# Mutating a nanobody against 6-carboxy-5,6,7,8-tetrahydropterin synthase

Lysine and arginine pose a double problem for a binder: their charged tips are costly to remove from water, while their long stems are flexible and largely nonpolar. Both were abundant at the site studied here, a helix and its neighbouring loops and strands on 6-carboxy-5,6,7,8-tetrahydropterin synthase from Acidobacteriota.

Target sequence: MTRRYQFAASHRLHSDQLSAEENRSLYGKCNNPYGHGHNYVVEVSVRGPVDEATGRTVDIVLLDELVRREVVQPFDHRNLNAEVDAFTKAVATSENLGFEICRRLKRNWKEVFPGEWPKLEKIRIGETARNIFEVGADEIE

Starting nanobody: QVQLQESGGGLVQPGGSLRLSCAASGSTSSVDGYGWYRQPPGKQREWVATIWDDGETYYADSVKGRFAISRDNAKNTVYLQMNDLKPEDTAVYYCNADIGLSDSWGQGTQVTVSS

Here is the predicted structure of the unmutated complex.
């Protein structure tokens, strides 16, 4: 089962390990010192047996509350570089944002879903129609 | 592949303590974190505690303040120190290794808390 979420955030793509010219060439408009905004779409894929009482693989209310608390609320209307600790040292690319989302969901998953099921399967993040990144291995079940 | 072997289970009186060990072998450098689950009699397996590769620890509410997870990286061994044990802690305890979005399980060790 896959649930879709959205948030808007700003960032600057910049590496202190690169020259100003290298940063501009590599990141282009996203190296703007005043930041650059995106609407992000996050897809959270969950795996598990279908619950006989509900007909679902996951309690959607619990999943939505977890994602809202750990992902949407911390990032929505935020500058990722200034307001998210994970990006004080890491470049706030879609790839690194995807890894951070996965980390936050994994670290808090078992407090919400303490059973063996459901399991987090993958995260897919898109910032434009063409920029999509996916975190997690597809498992052969 | 990561193989996990639990040990340290047994019979203990209420209020007692027990330390579980989990020896990990194989491709352990790929493990993001280790954890403990338990399966009480007639119930589904439930999460107990996790220790991540950066040393952060997380606990189920039912064990907070009584249980402590730790690891010895030199021995590739994860521990669960269980204090102030209660009859409701009676279960088969399983070690778990989190490898990306997958996991590996041990065979389990029985813990019985009875008066």
């Amino acid at each position: 089962m896959t649930r879709r979420y959205q948030f808007a955030a700003s960032h600057r793509l910049h590496s202190d390990q690169l020259s100003a010219e290298e940063n501009r060439s590599l990141y282009g408009k996203c190296n703007n010192p005043y930041g650059h905004g995106h609407n992000y779409v996050v897809e959270v894929s969950v795996r598990g047996p279908v619950d006989e009482a509900t007909g679902r693989t996951v309690d959607i209310v619990l999943l939505d509350e977890l994602v809202r608390r750990e992902v949407v609320q911390p990032f929505d209307h935020r500058n990722l570089n200034a307001e998210v600790d994970a990006f004080t040292k890491a470049v706030a690319t879609s790839e690194n944002l995807g890894f951070e989302i996965c980390r936050r969901l994994k670290r808090n998953w078992k407090e919400v879903f303490p059973g063996e099921w459901p399991k987090l399967e993958k995260i897919r993040i898109g910032e434009t129609a063409r920029n999509i990144f996916e975190v997690g291995a597809d498992e052969i079940e | 592949q990561v193989q996990l072997q639990e040990s340290g289970g047994g019979l203990v009186q209420p209020g007692g303590s027990l330390r579980l060990s989990c020896a990990a072998s194989g491709s352990t450098s790929s493990v993001d974190g280790y954890g403990w689950y338990r399966q009480p009699p007639g119930k589904q397996r439930e999460w107990v505690a996790t220790i991540w590769d950066d040393g952060e620890t997380y606990y189920a509410d039912s064990v907070k303040g009584r249980f402590a997870i730790s690891r010895d990286n030199a021995k590739n061994t994860v521990y669960l120190q269980m204090n102030d044990l209660k009859p409701e802690d009676t279960a088969v305890y399983y070690c778990n290794a989190d490898i990306g979005l997958s996991d590996s399980w041990g065979q389990g060790t029985q813990v019985t808390v009875s008066s």

Residues were numbered sequentially along each chain, without an antibody scheme. All structures and changes in binding were predicted, and none was measured.

In the starting model, the binder's D53, D54 and E56, in the CDR2 loop, formed salt bridges with target R107, against which binder W52 and Y58 also packed. Binder D32 in CDR1 and D98 in CDR3 paired with target K106, and the framework's Y37 and W47 rested on target K110. This design served as the first reference, the running best from which each variant was made and against which it was judged.

Round 1. D53A, in CDR2, gave a predicted loss. The aspartate had formed a salt bridge with target R107, which alanine could not supply. The variant could not be placed reliably on the target, so the missing charge was a likely cause only by inference.

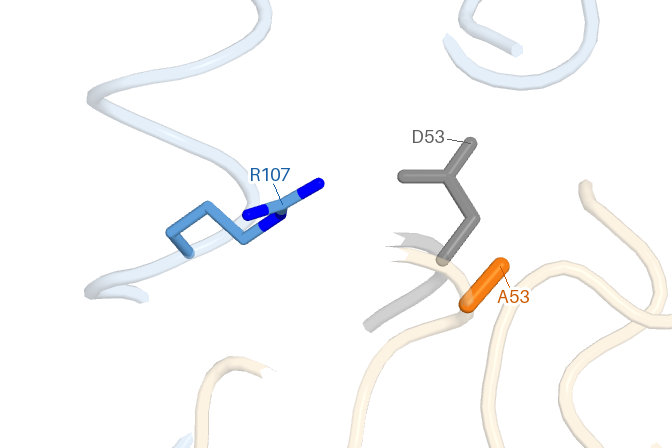
D53A beside target R107, with the old side chain gray, the new one orange and target residues blue, as in all close-ups. Dashes in these pictures mark polar contacts in a single prediction; only those that persist from model to model count as bonds in the text.

Round 2. D54G came out far behind in the prediction. This CDR2 aspartate had bridged target R103 and R107, and no dependable pose emerged without it. Glycine removed the carboxylate and may also have loosened the loop.

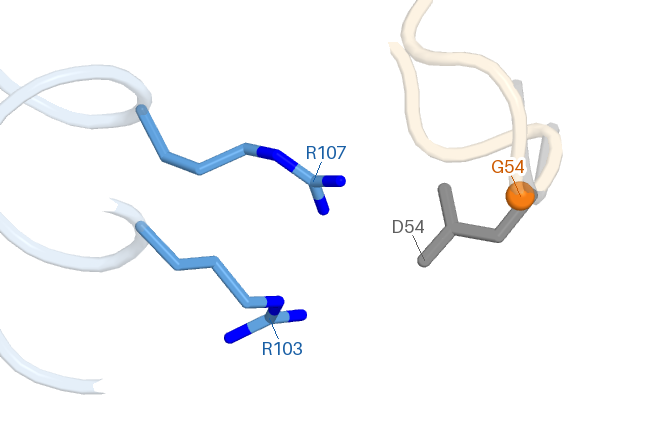
D54G laid onto the reference pose, with target R103 and R107.

Round 3. W52L and E56S in CDR2, with S102G and D103E in CDR3, were far inferior by the score. W52 had lain against target K106 and R107, E56 had paired with target R103 and R107, and D103 with target K119; S102 had no stable partner. The new binding mode was uncertain. Losing aromatic surface and charge was a plausible cause, but no mutation could be singled out.

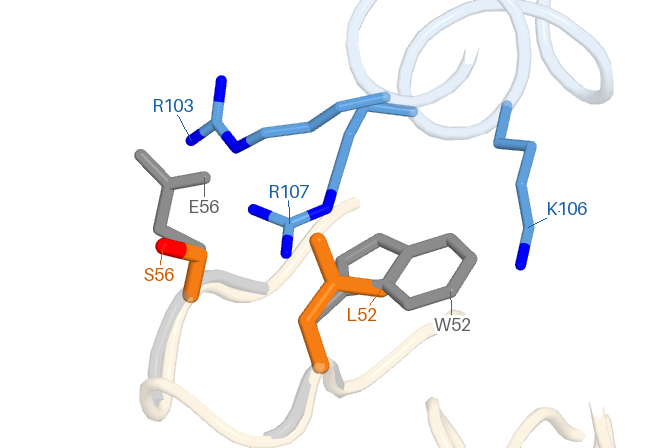
W52L and E56S laid onto the reference pose, with target R103, K106 and R107.

Round 4. D54I produced a large predicted loss and left the binder's placement unresolved. Isoleucine, like glycine, offered target R103 and R107 no counter-charge. Similar results from such different side chains pointed to the missing carboxylate.

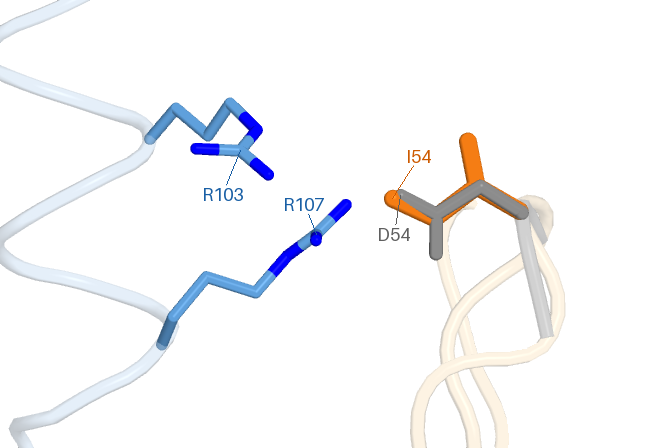
D54I laid onto the reference pose, with target R103 and R107.

Round 5. D98E, in CDR3, produced a large predicted gain and became the reference. Aspartate had paired with target K106 alone, whereas glutamate bridged both K106 and K110. The extra methylene presumably carried the same charge within reach of both lysines. Binder L101 also gained packing against target V135.

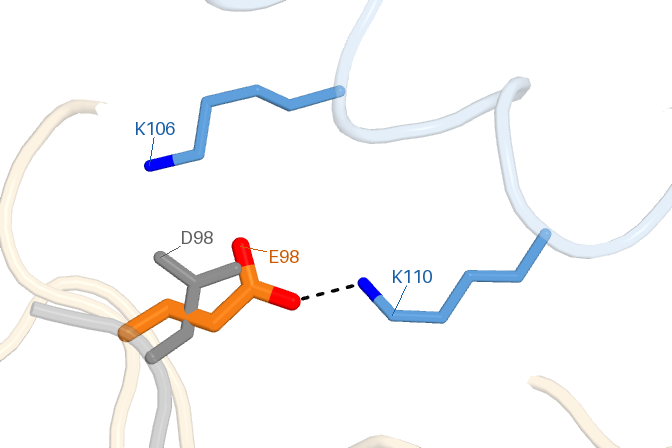
D98E with target K106 and K110.

Round 6. D32Q, E98D, G100D and D103Y together fell far behind in the prediction, with no trustworthy pose. They neutralised the CDR1 partner of target K106 and the CDR3 partner of target K119, and reversed the previous mutation. They also added a side chain at G100, whose backbone had hydrogen-bonded to target K106. Any of these could have contributed.

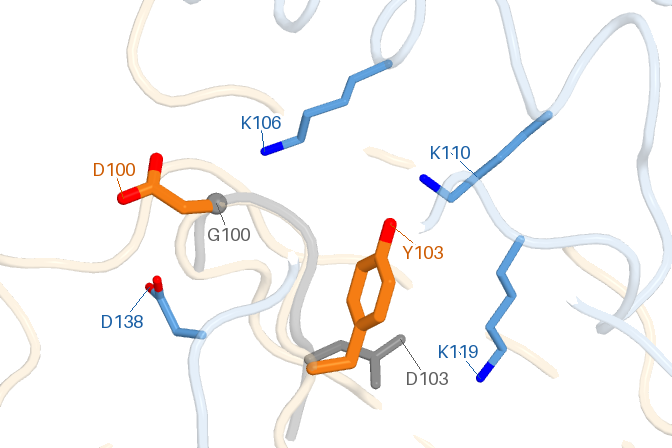
D103Y and G100D laid onto the reference pose, with target K106, K110, K119 and D138.

Round 7. D54N was inferior by the score. The salt bridge to target R107 dwindled to a glancing contact, and binder L101 lost its packing against target K122. Because asparagine nearly matches aspartate in shape, this was the clearest suggestion that the charge itself mattered.

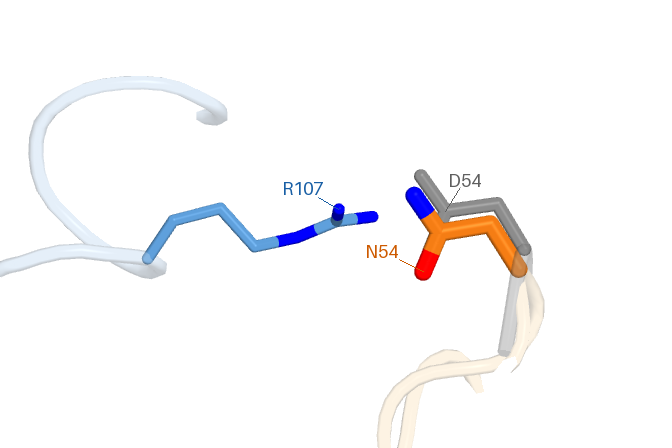
D54N beside target R107.

Round 8. E98R, G100N, L101M and S102P, all in CDR3, brought a large predicted loss. E98 had bridged target K106 and K110, G100 had bonded to K106, L101 had nestled between helix and strands, and S102 had hydrogen-bonded to the backbone of target D138. Charge repulsion or a distorted loop could have been responsible, but the complex was too uncertain to tell.

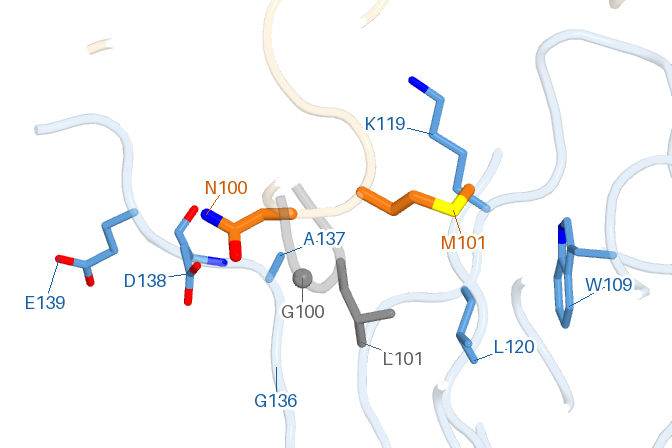
L101M and G100N laid onto the reference pose, with target residues including W109, L120 and G136.

Round 9. T50I and Y58S in CDR2, with L101A and S102V in CDR3, came out far behind in the prediction. The binder shifted: I50 packed against target K110, which threonine had only grazed, and S58 exchanged packing on target R107 for a hydrogen bond to E111. A101 gave up leucine's broad packing and made a backbone hydrogen bond to target R47, while V102 lost the bond to target D138. Binder Y37 and G100 also lost their lysine contacts. The cost could not be assigned to one mutation.

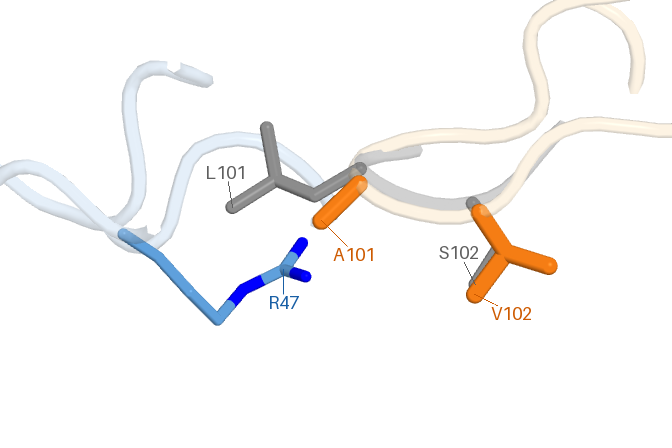
L101A and S102V with target R47, the old binder laid onto the new pose.

Round 10. L101Q alone was far inferior by the score. Leucine had packed among target C102, K106, L120, E121, K122, V135, G136 and A137. Glutamine yielded no credible pose, probably because its polar amide was ill suited to a patch of nonpolar groups and side-chain stems.

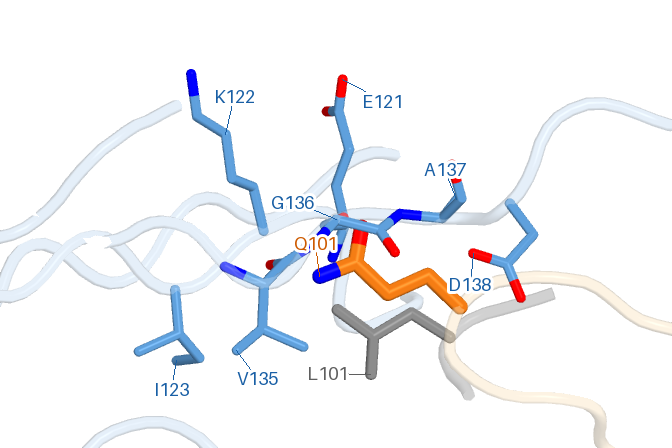
L101Q laid onto the reference pose, with target E121 to I123 and V135 to D138.

Round 11. D53T, D54L, E56D and S102T led to a large predicted loss. Of the CDR2 acids around target R107, D53 and D54 were removed and E56 was shortened, while the serine bonded to target D138 became branched. No reliable arrangement was found. The result agreed with the single mutations at 53 and 54 but said little about the others.

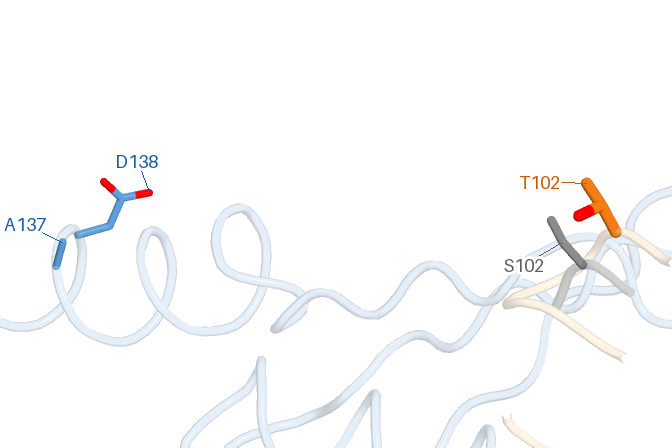
S102T with target A137 and D138.

Round 12. Y58K, in CDR2, came out level in the prediction and was not retained. Tyrosine had packed against target R107. Lysine instead hydrogen-bonded to that residue's backbone and to target N108, and both packed and formed a salt bridge with target E111. Binder W52 meanwhile lost contact with target K106, so new polar contacts may simply have offset lost packing.

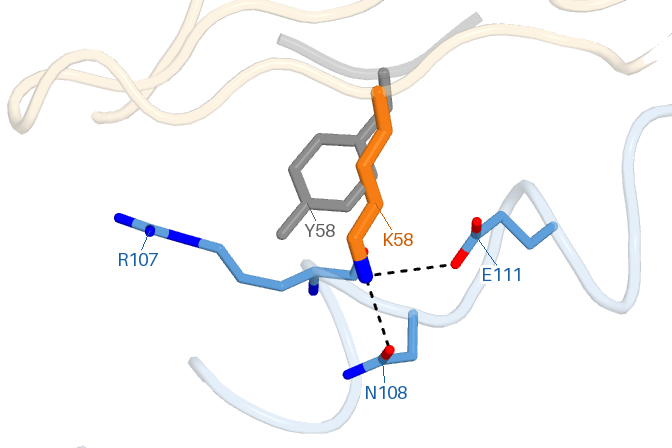
Y58K with target R107, N108 and E111.

Round 13. T28V left the score essentially unchanged, and the reference stood. Neither side chain at this CDR1 position made lasting contact with the target, which probably explained why exchanging a hydroxyl for a methyl mattered so little.

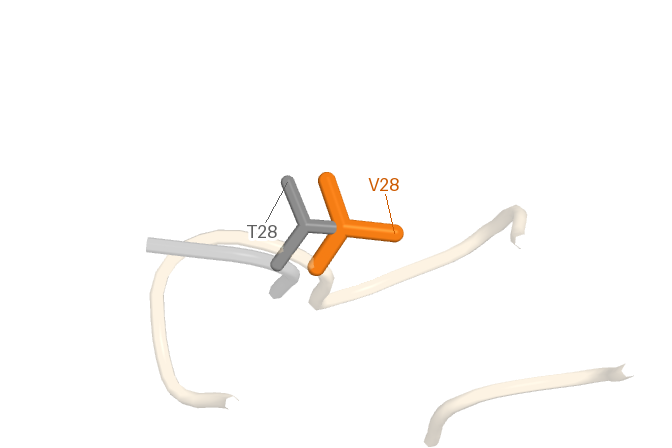
T28V, with no target residue near enough to be drawn.

Round 14. D54E, E98L, G100A and D103N were far inferior by the score, and the pose was indeterminate. CDR3 lost the acids that had paired with target K106, K110 and K119, along with the glycine bonded to K106. Position 54 kept its charge, but the effect of lengthening this partner of target R107 could not be separated.

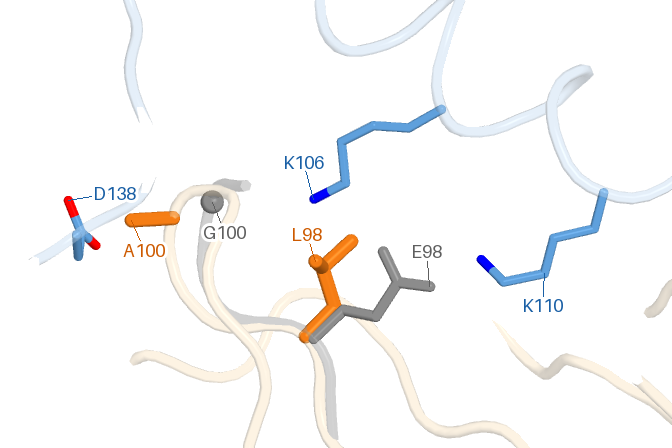
G100A and E98L laid onto the reference pose, with target K106, K110 and D138.

Round 15. D32R, W52D, G100E and S102Y gave a large predicted loss. A partner of target K106 became positive, the indole covering target K106 and R107 disappeared, and the CDR3 residues bonded to target K106 and D138 grew bulkier. With no convincing model, the result suggested only that new acids could not make up for such disruption.

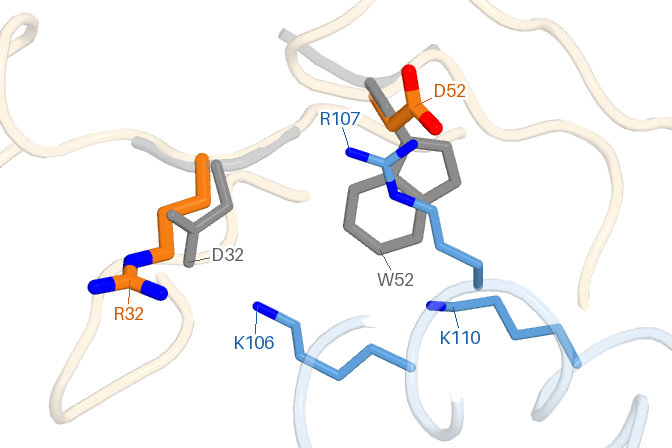
W52D and D32R laid onto the reference pose, with target K106, R107 and K110.

Round 16. Y34M, Y58K, S102R and D103E came out ahead in the prediction, and all were carried into the new reference. Position 34, in CDR1, still had no stable partner. K58 made its round 12 contacts and also packed against target R107. R102 traded serine's bond to target D138 for packing on A137, and E103 preserved the salt bridge to target K119. Packing against target K106 was gained by binder E98 and lost by W52. Since Y58K alone had been neutral, the gain probably required at least one of the other mutations.

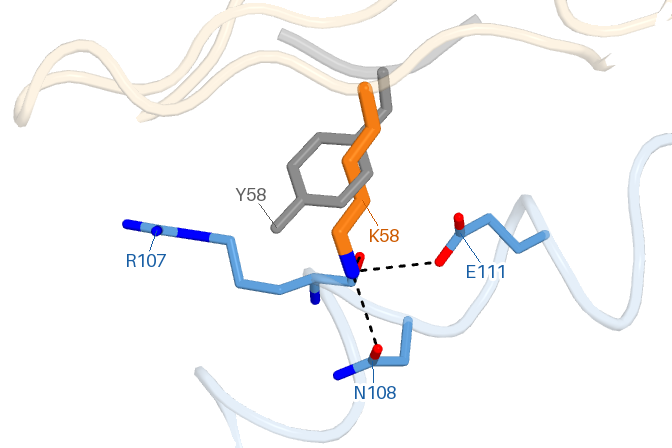
Y58K with target R107, N108 and E111.

Round 17. E98R fell far behind in the prediction. Arginine still lay against target K106, but the salt bridges to K106 and K110 vanished, and repulsion presumably replaced attraction. Although binder W52 regained target K106, binder R45, W47 and L101 lost packing against target E116, P114 and K106, respectively.

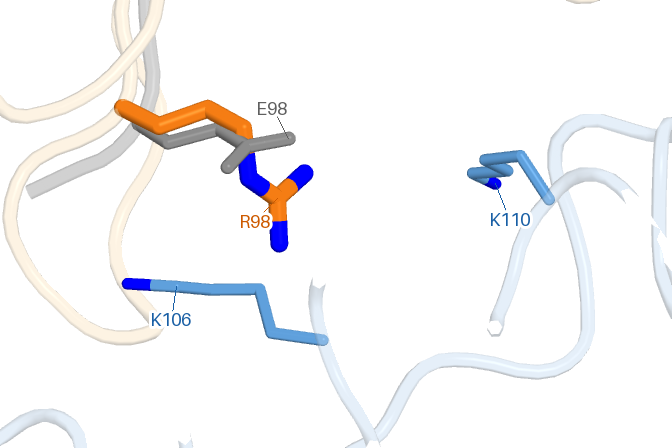
E98R with target K106 and K110.

Round 18. T50I, in CDR2, made no appreciable predicted difference and was not kept. Threonine's hydrogen bond to target K110 gave way to nonpolar packing on the same lysine, apparently an even exchange. Binder W52 recovered contact with target K106, while K58 stopped packing against target R107.

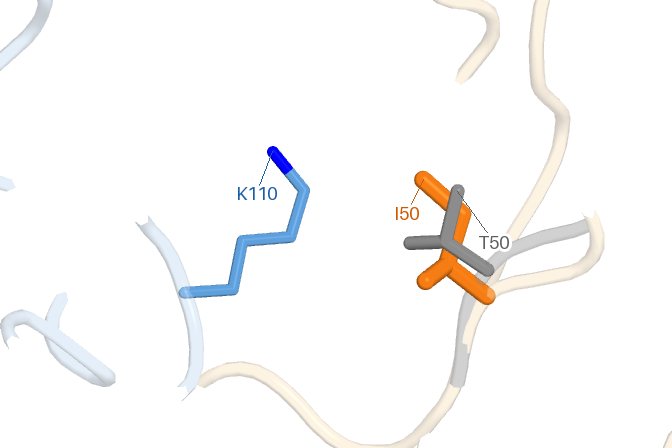
T50I beside target K110.

The best design was that of round 16, carrying Y34M, Y58K, D98E, S102R and D103E. It stood far ahead of the start in the prediction, and its interface was modelled with moderate confidence.

Final nanobody: QVQLQESGGGLVQPGGSLRLSCAASGSTSSVDGMGWYRQPPGKQREWVATIWDDGETKYADSVKGRFAISRDNAKNTVYLQMNDLKPEDTAVYYCNAEIGLRESWGQGTQVTVSS

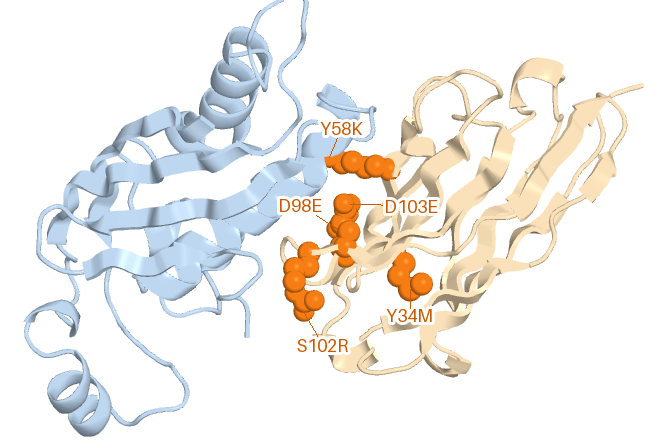
The final complex, with the target pale blue, the binder pale orange and side chains that differ from the start as orange spheres.

Overall, the predictions favoured precisely placed acids beside a hydrophobic anchor. Binder position 98 was best served by glutamate, long enough to bridge target K106 and K110. Aspartates at 53 and 54 suited target R107, and leucine at 101 suited the patch between helix and strands. The model also retained binder D32, W52, E56, G100 and an acid at 103, which were mutated only in groups, and the untested framework contacts of Y37, R45 and W47. Positions 28, 50 and 58 tolerated the single substitutions tried. The predictions disfavoured neutralising 53 or 54, shortening the acid at 98 or reversing its charge, and placing a polar side chain at 101.